# Side-chain replacements in a minibinder for YwlE

The target is the bacterial low molecular weight protein-tyrosine-phosphatase YwlE.

Target sequence: MNFLFICSKNQWRSPTAERIFGSHIGIHTRSAGTSRNARHSVNHADIEWADLIFVMEHKHKKHLAQYFGNLLSTKTVIVLDISDDYGYMDDELIEILTLSVSPYLPSLEPTT

Starting binder sequence: MTETERRIAQTIRQIEELLRGLPPAVRRAAHKPIAIFAEANRHDPERFLRQLLYLRSVVTRRLANRRARAAGLKPSARQ

Modelled complex:
């Protein structure tokens, strides 16, 4: 399954998500930003590639709907409600992402 | 009530107790998965229990790390 993670600048929240879920069996990850100044600005190919789209805030869903409307209407978009308060790989951010994304993982098993 | 349903109820109670030791943002993040797991597994209580046990392990690990930090201890590993 292809997971696309979206924030504004693609510097902290979405690259953290890409990294922590990118090693999960059966998951391929990308991250992008809604800003033109992002490390990687989200494009049509990213949206087409994704099976699930995770956005950090509702404003990111609104941005995707505005710029990718018809393409987005065929996609599931999940709003994580994660504010811009975290640096890359922040422990609390990792906790929130792990909990929030867990329902969508195809192979979920308890660790020993 | 089946044994699996009893374990589900017990596991949810354990998760809620653990969450009281975590920040509001982390607590909020945990409640959505519980609701989603319950709905997705309406007809598969064993799969629902497996998902709750995973969630409990995640919450337990994060709480232990936070308690170690609060006591001035360093976590043994951070990945």
């Amino acid at each position: 399954m292809n997971f696309l993670f979206i924030c504004s600048k693609n510097q902290w929240r979405s690259p953290t998500a890409e990294r922590i879920f990118g090693s999960h069996i059966g998951i391929h990850t990308r991250s992008a930003g809604t800003s033109r100044n992002a490390r990687h600005s989200v494009n049509h190919a990213d949206i087409e590639w994704a099976d699930l789209i995770f956005v950090m805030e509702h404003k990111h869903k609104k941005h995707l709907a505005q710029y990718f409307g018809n393409l987005l209407s065929t996609k599931t978009v999940i709003v994580l409600d994660i504010s811009d308060d975290y640096g890359y790989m922040d422990d609390e951010l990792i906790e929130i992402l792990t909990l929030s994304v867990s329902p969508y993982l195809p192979s979920l098993e308890p660790t020993t | 009530m089946t044994e699996t349903e009893r374990r589900i109820a017990q596991t949810i109670r354990q998760i809620e107790e653990l969450l009281r030791g975590l920040p509001p943002a982390v607590r909020r993040a945990a409640h959505k998965p519980i609701a989603i797991f319950a709905e997705a597994n309406r007809h598969d209580p064993e799969r629902f229990l497996r998902q709750l046990l995973y969630l409990r392990s995640v919450v337990t690990r994060r709480l232990a790390n936070r308690r170690a930090r609060a006591a001035g201890l360093k976590p043994s590993a951070r990945q």

All structures and changes in binding described here are computed, and none has been checked by experiment.

## 1. P33->A and L55->V

Binder P33, in helix 2, rests against target P103, while binder L55, in helix 3, meets target L99. What happens when both become smaller?

Predicted affinity rises sharply, and this mutant becomes the parent sequence. A33 still meets P103, but V55 only grazes L99. Binder A25 gains contact with target I96, and binder A30 eases away from L99. Removing a proline plausibly lets helix 2 form more regularly, although the two replacements cannot be judged separately.

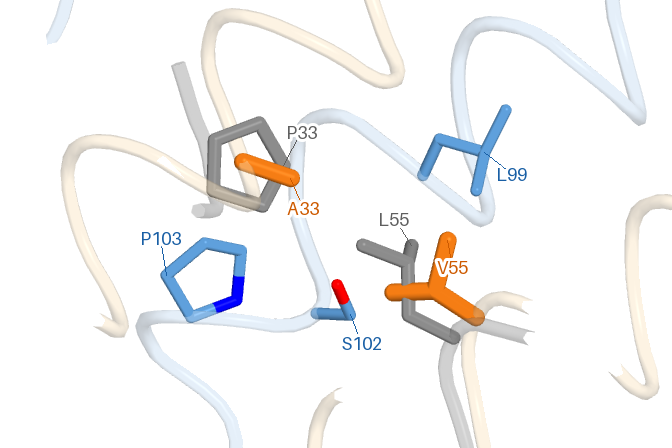
P33->A and L55->V near target L99, S102 and P103, with old side chains in gray, new ones in orange and target residues in blue. These views use one predicted model apiece and draw its polar contacts as dashes; a bond that most other predictions lack is treated as absent in the text.

## 2. A25->I

Binder A25, in helix 2, lies against target I96. How does a larger hydrophobic side chain fare here?

The mutant underperforms in silico, so A25 stays. I25 touches the same I96 and finds no new partner. Its branching close to the backbone may be awkward at this point in the helix.

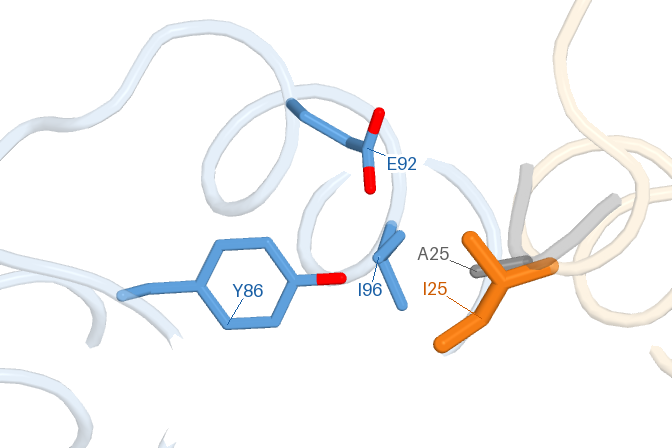
A25->I beside target Y86, E92 and I96.

## 3. A30->Y and R62->K

Binder A30, in helix 2, grazes target L99. Binder R62, in helix 3, forms salt bridges with target D91 and E95. What follows from replacing both?

The pair is expected to reduce affinity greatly and is dropped. The mutant cannot be placed reliably on the target, so its contacts are unknown. Tyrosine may be too large for the space beside L99, but a contribution from lysine cannot be excluded.

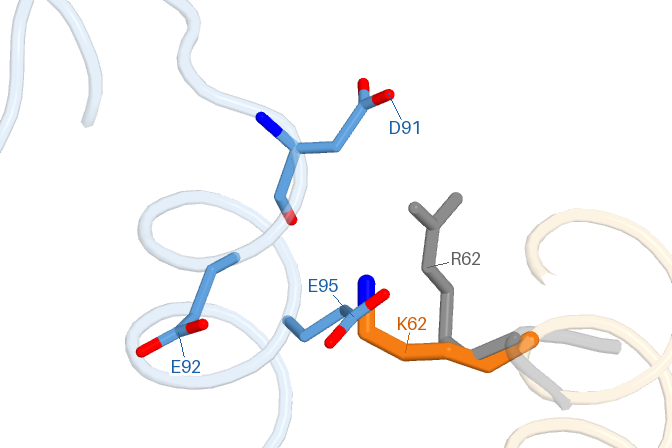
R62->K near target D91, E92 and E95, with the mutant laid onto the parent's pose.

## 4. A25->K

What if binder A25, next to target I96, becomes a long, positively charged residue?

Predicted affinity hardly moves, and the parent sequence is retained. K25 exchanges the I96 contact for a hydrogen bond to target S83 and a salt bridge with target D85. Unlike isoleucine, lysine can reach these polar partners, but the cost of shedding water and losing flexibility may cancel the gain.

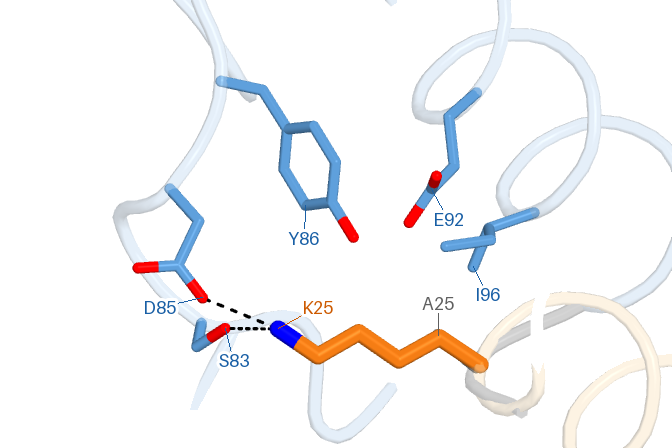
A25->K among target S83, D85, Y86, E92 and I96.

## 5. F37->M

Binder F37, in helix 2, touches target S102, P103 and L108. How does a flexible side chain compare with the ring?

Methionine outperforms phenylalanine in silico and joins the parent sequence. M37 keeps S102 and P103 but gives up L108, while binder A25 and A29 lose their packing against target I96 and L99, respectively. These losses do not explain the improvement, though methionine may fit the surface with less strain.

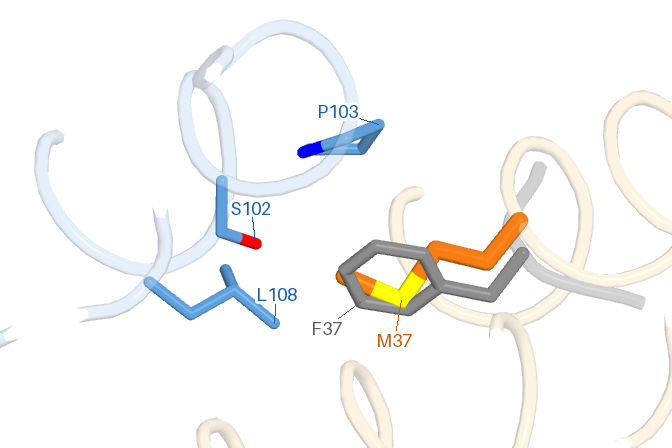
F37->M beside target S102, P103 and L108.

## 6. E46->A

Binder E46, in helix 3, has no lasting contact with the target. Does its charge matter?

The mutant performs about like the parent sequence in silico and is not kept. A46 also has no target partner, so the position is probably too remote to matter much.

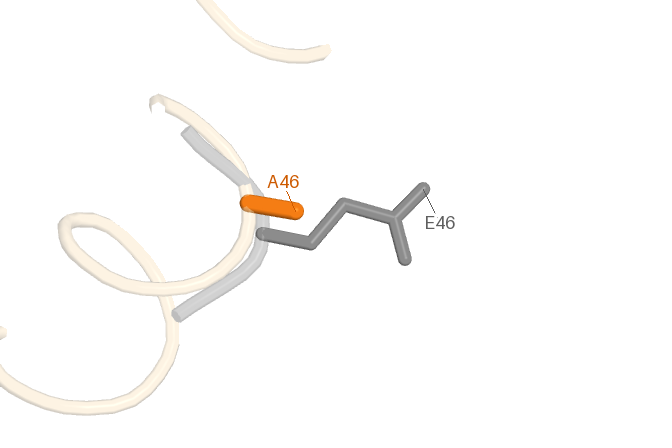
E46->A, with no target residue near enough to be drawn.

## 7. A29->R and A33->Q

In helix 2, binder A29 touches target I96 and binder A33 touches target P103. What do long polar side chains do here?

Predicted affinity falls steeply, and both alanines stay. R29 hydrogen-bonds to target S100 and the backbone of target L80 and D81, and lies along target I96 and L99. Q33 meets L99 and S100 instead of P103. Meanwhile, binder I36, M37 and Q51 lose contact with target P103, S102 and L108, respectively. The added bulk seems to wedge that part of the interface open.

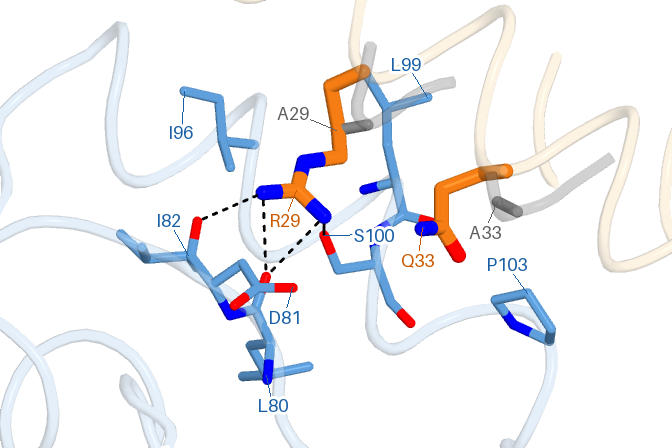
A29->R and A33->Q among target L80, D81, I96, L99, S100 and P103.

## 8. A29->R

How does replacing binder A29, the neighbor of target I96, work out on its own?

This mutant underperforms the parent sequence in silico and is set aside. R29 makes the same contacts as in the double mutant, while binder P23 loses target E92. The new hydrogen bonds probably fail to repay the cost of confining a large charged group. The decline is milder than in mutant 7, suggesting that Q33 added harm there.

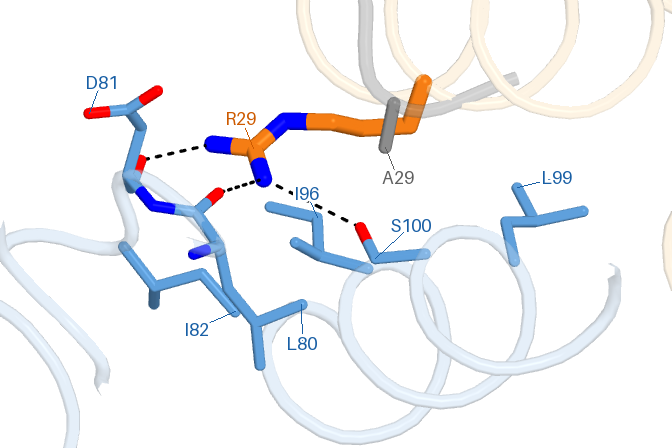
A29->R among target L80, D81, I96, L99 and S100.

## 9. K32->Y and Y54->H

Binder K32, in helix 2, forms a salt bridge with target D81 and a hydrogen bond to the backbone of target V79. Binder Y54, in helix 3, lies across target T98, S102, L105 and L108. What is the effect of replacing both?

Predicted affinity falls, so neither replacement is kept. Y32 merely brushes V79, H54 retains only L108, and binder Q51 loses L108. The missing charge pair, the reduced packing or both could be responsible.

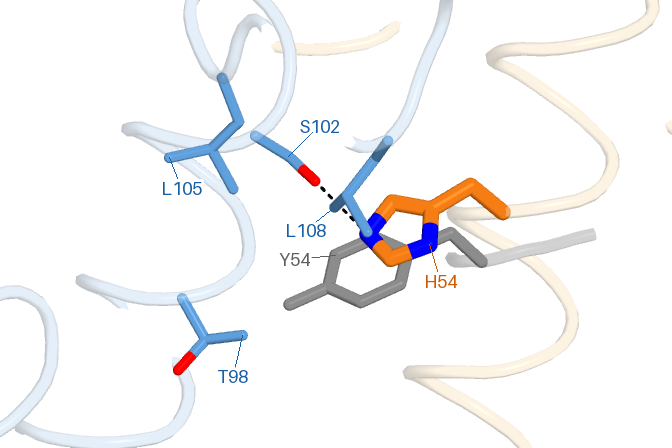
Y54->H beside target T98, S102, L105 and L108.

## 10. A25->R and Y54->W

Binder A25 now only skims target Y86, E92 and I96, while binder Y54 covers target T98, S102, L105 and L108. What if both grow?

Little change in affinity is expected, and the parent sequence stands. R25 forms a salt bridge with target D85 and a hydrogen bond to Y86. W54 keeps the tyrosine's partners except L105, and binder V58 loses target L99. Both replacements may be nearly neutral, or their effects may cancel.

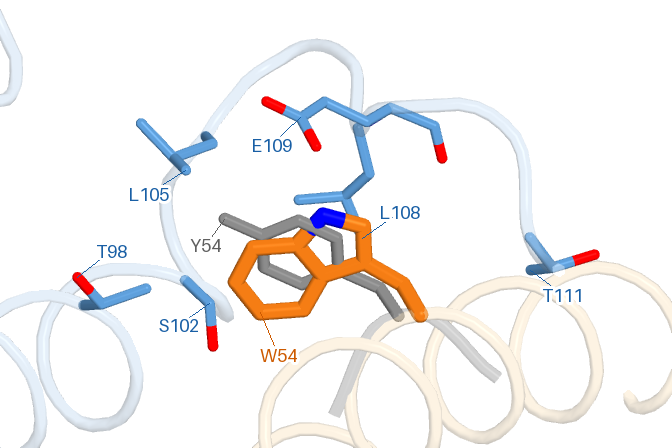
Y54->W near target T98, S102, L105 and L108.

## 11. L22->F

Binder L22 sits in the loop before helix 2 and makes no persistent target contact. What does an aromatic ring do there?

The replacement is expected to enhance affinity and enters the parent sequence. F22 lies against target E95, and binder R62 gains a hydrogen bond to the backbone of target D91, although binder V58 loses target L99. The ring probably extends the interface by covering the nonpolar stem of the glutamate.

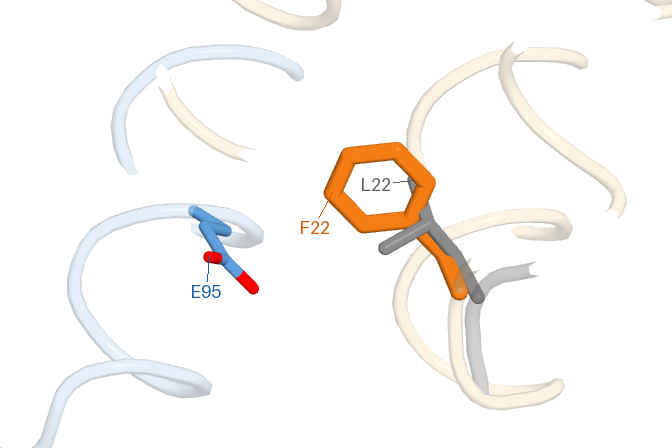
L22->F beside target E95.

## 12. R69->Y

Binder R69, in helix 3, forms a salt bridge with target D91. How does an uncharged ring compare?

The two perform similarly in silico, and R69 stays. Y69 has no regular target partner. The lost bridge apparently contributes little, perhaps because binder R62 also pairs with D91.

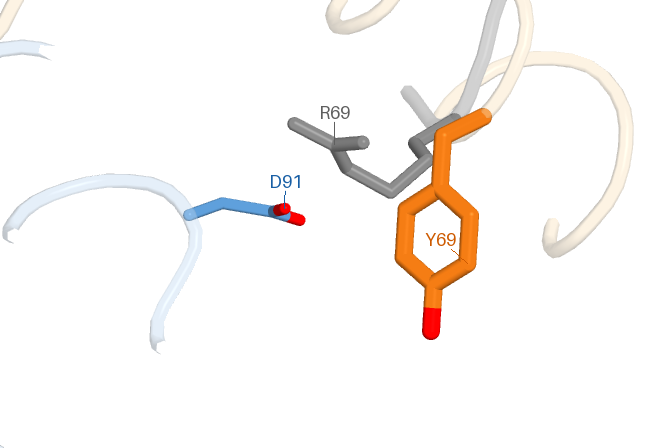
R69->Y near target D91.

## 13. E17->A and A25->R

Binder E17, in helix 1, does not engage the target, and binder A25 lightly touches target Y86, E92 and I96. What comes of these two shifts toward positive charge?

Predicted affinity stays roughly level, and neither replacement is adopted. A17 finds no partner, while R25 again bonds with target D85 and Y86. As with lysine, these polar contacts seem to offer little net benefit.

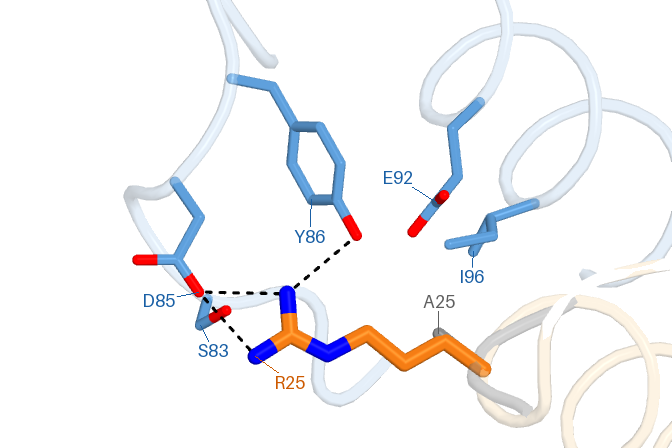
A25->R among target S83, D85, Y86, E92 and I96.

## 14. R56->E

Binder R56, in helix 3, has no consistent target partner. What does reversing its charge do?

Affinity is expected to remain much the same, so R56 is retained. E56 does not engage the target either, which likely explains the tolerance.

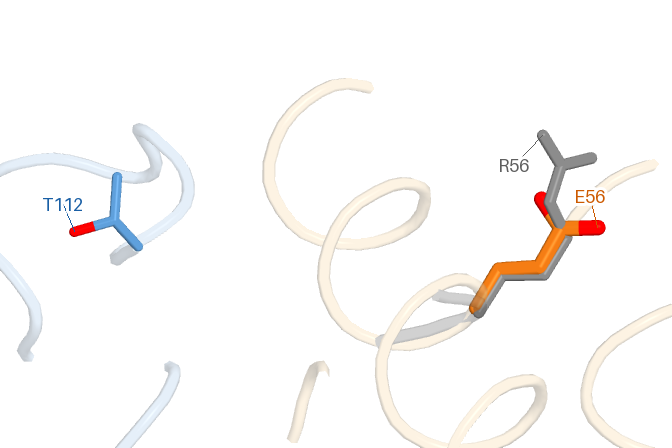
R56->E with target T112.

## 15. L53->Y

Binder L53, in helix 3, just reaches target T111. How does tyrosine fare?

The mutant roughly matches the parent sequence in silico and is not carried forward. Y53 makes no lasting contact, suggesting that the light touch near the target's C-terminus matters little.

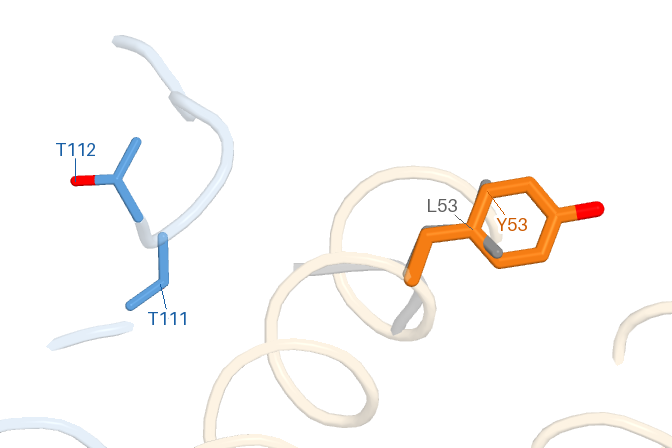
L53->Y near target T111 and T112.

## 16. R62->E

Binder R62 forms salt bridges with target D91 and E95, hydrogen-bonds to the D91 backbone and rests against E95. What happens when it becomes acidic?

Predicted affinity is essentially unchanged, and the parent sequence keeps R62. E62 still touches E95, bringing like charges together. Binder R66, however, gains a salt bridge with target E92, and binder V26 gains contact with target I96, which may compensate. This tolerance points to A30->Y as the likelier problem in mutant 3, although that replacement is never tested alone.

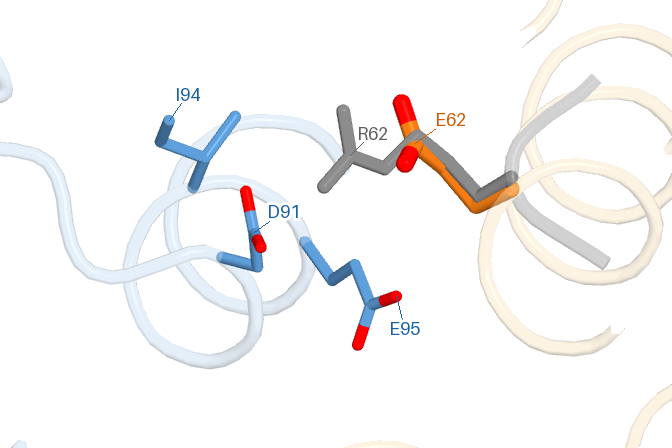
R62->E near target D91, I94 and E95.

## What the predictions favor

The best design overall carries L22->F, P33->A, F37->M and L55->V. It far outperforms the starting binder in silico, and its interface is predicted with confidence.

Final binder sequence: MTETERRIAQTIRQIEELLRGFPPAVRRAAHKAIAIMAEANRHDPERFLRQLLYVRSVVTRRLANRRARAAGLKPSARQ

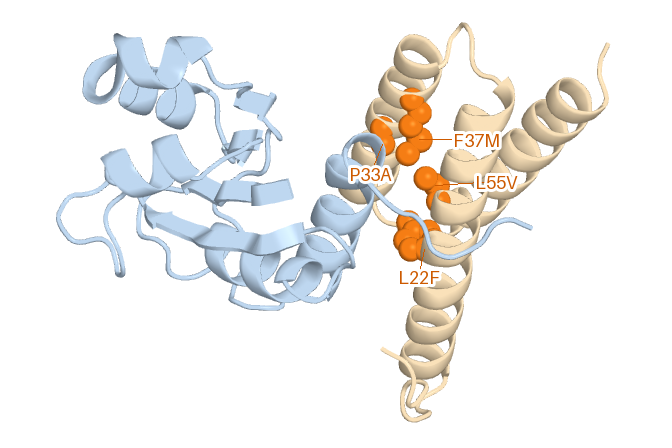
The final complex, with the target in pale blue, the binder in pale orange and side chains that differ from the start as orange spheres.

The predictions favor a close fit of binder helices 2 and 3 against the target's helical stretch from D91 to Y104. Alanines suit binder positions 29, 30 and 33, facing target I96, L99 and P103. Nearby, methionine is preferred to phenylalanine at binder position 37, and phenylalanine to leucine at position 22. Keeping binder K32 opposite target D81 and a large aromatic residue at binder position 54 also looks favorable, though the evidence comes from paired replacements.

Binder R62, R66 and R69 complement target D91 and E95, yet R62 and R69 can each be replaced with little predicted cost. Extra polar contacts from binder position 25 and charge changes away from the interface bring no clear gain. The models argue against isoleucine at binder position 25, arginine at 29, probably bulky residues at 30 and 33, and possibly proline at 33.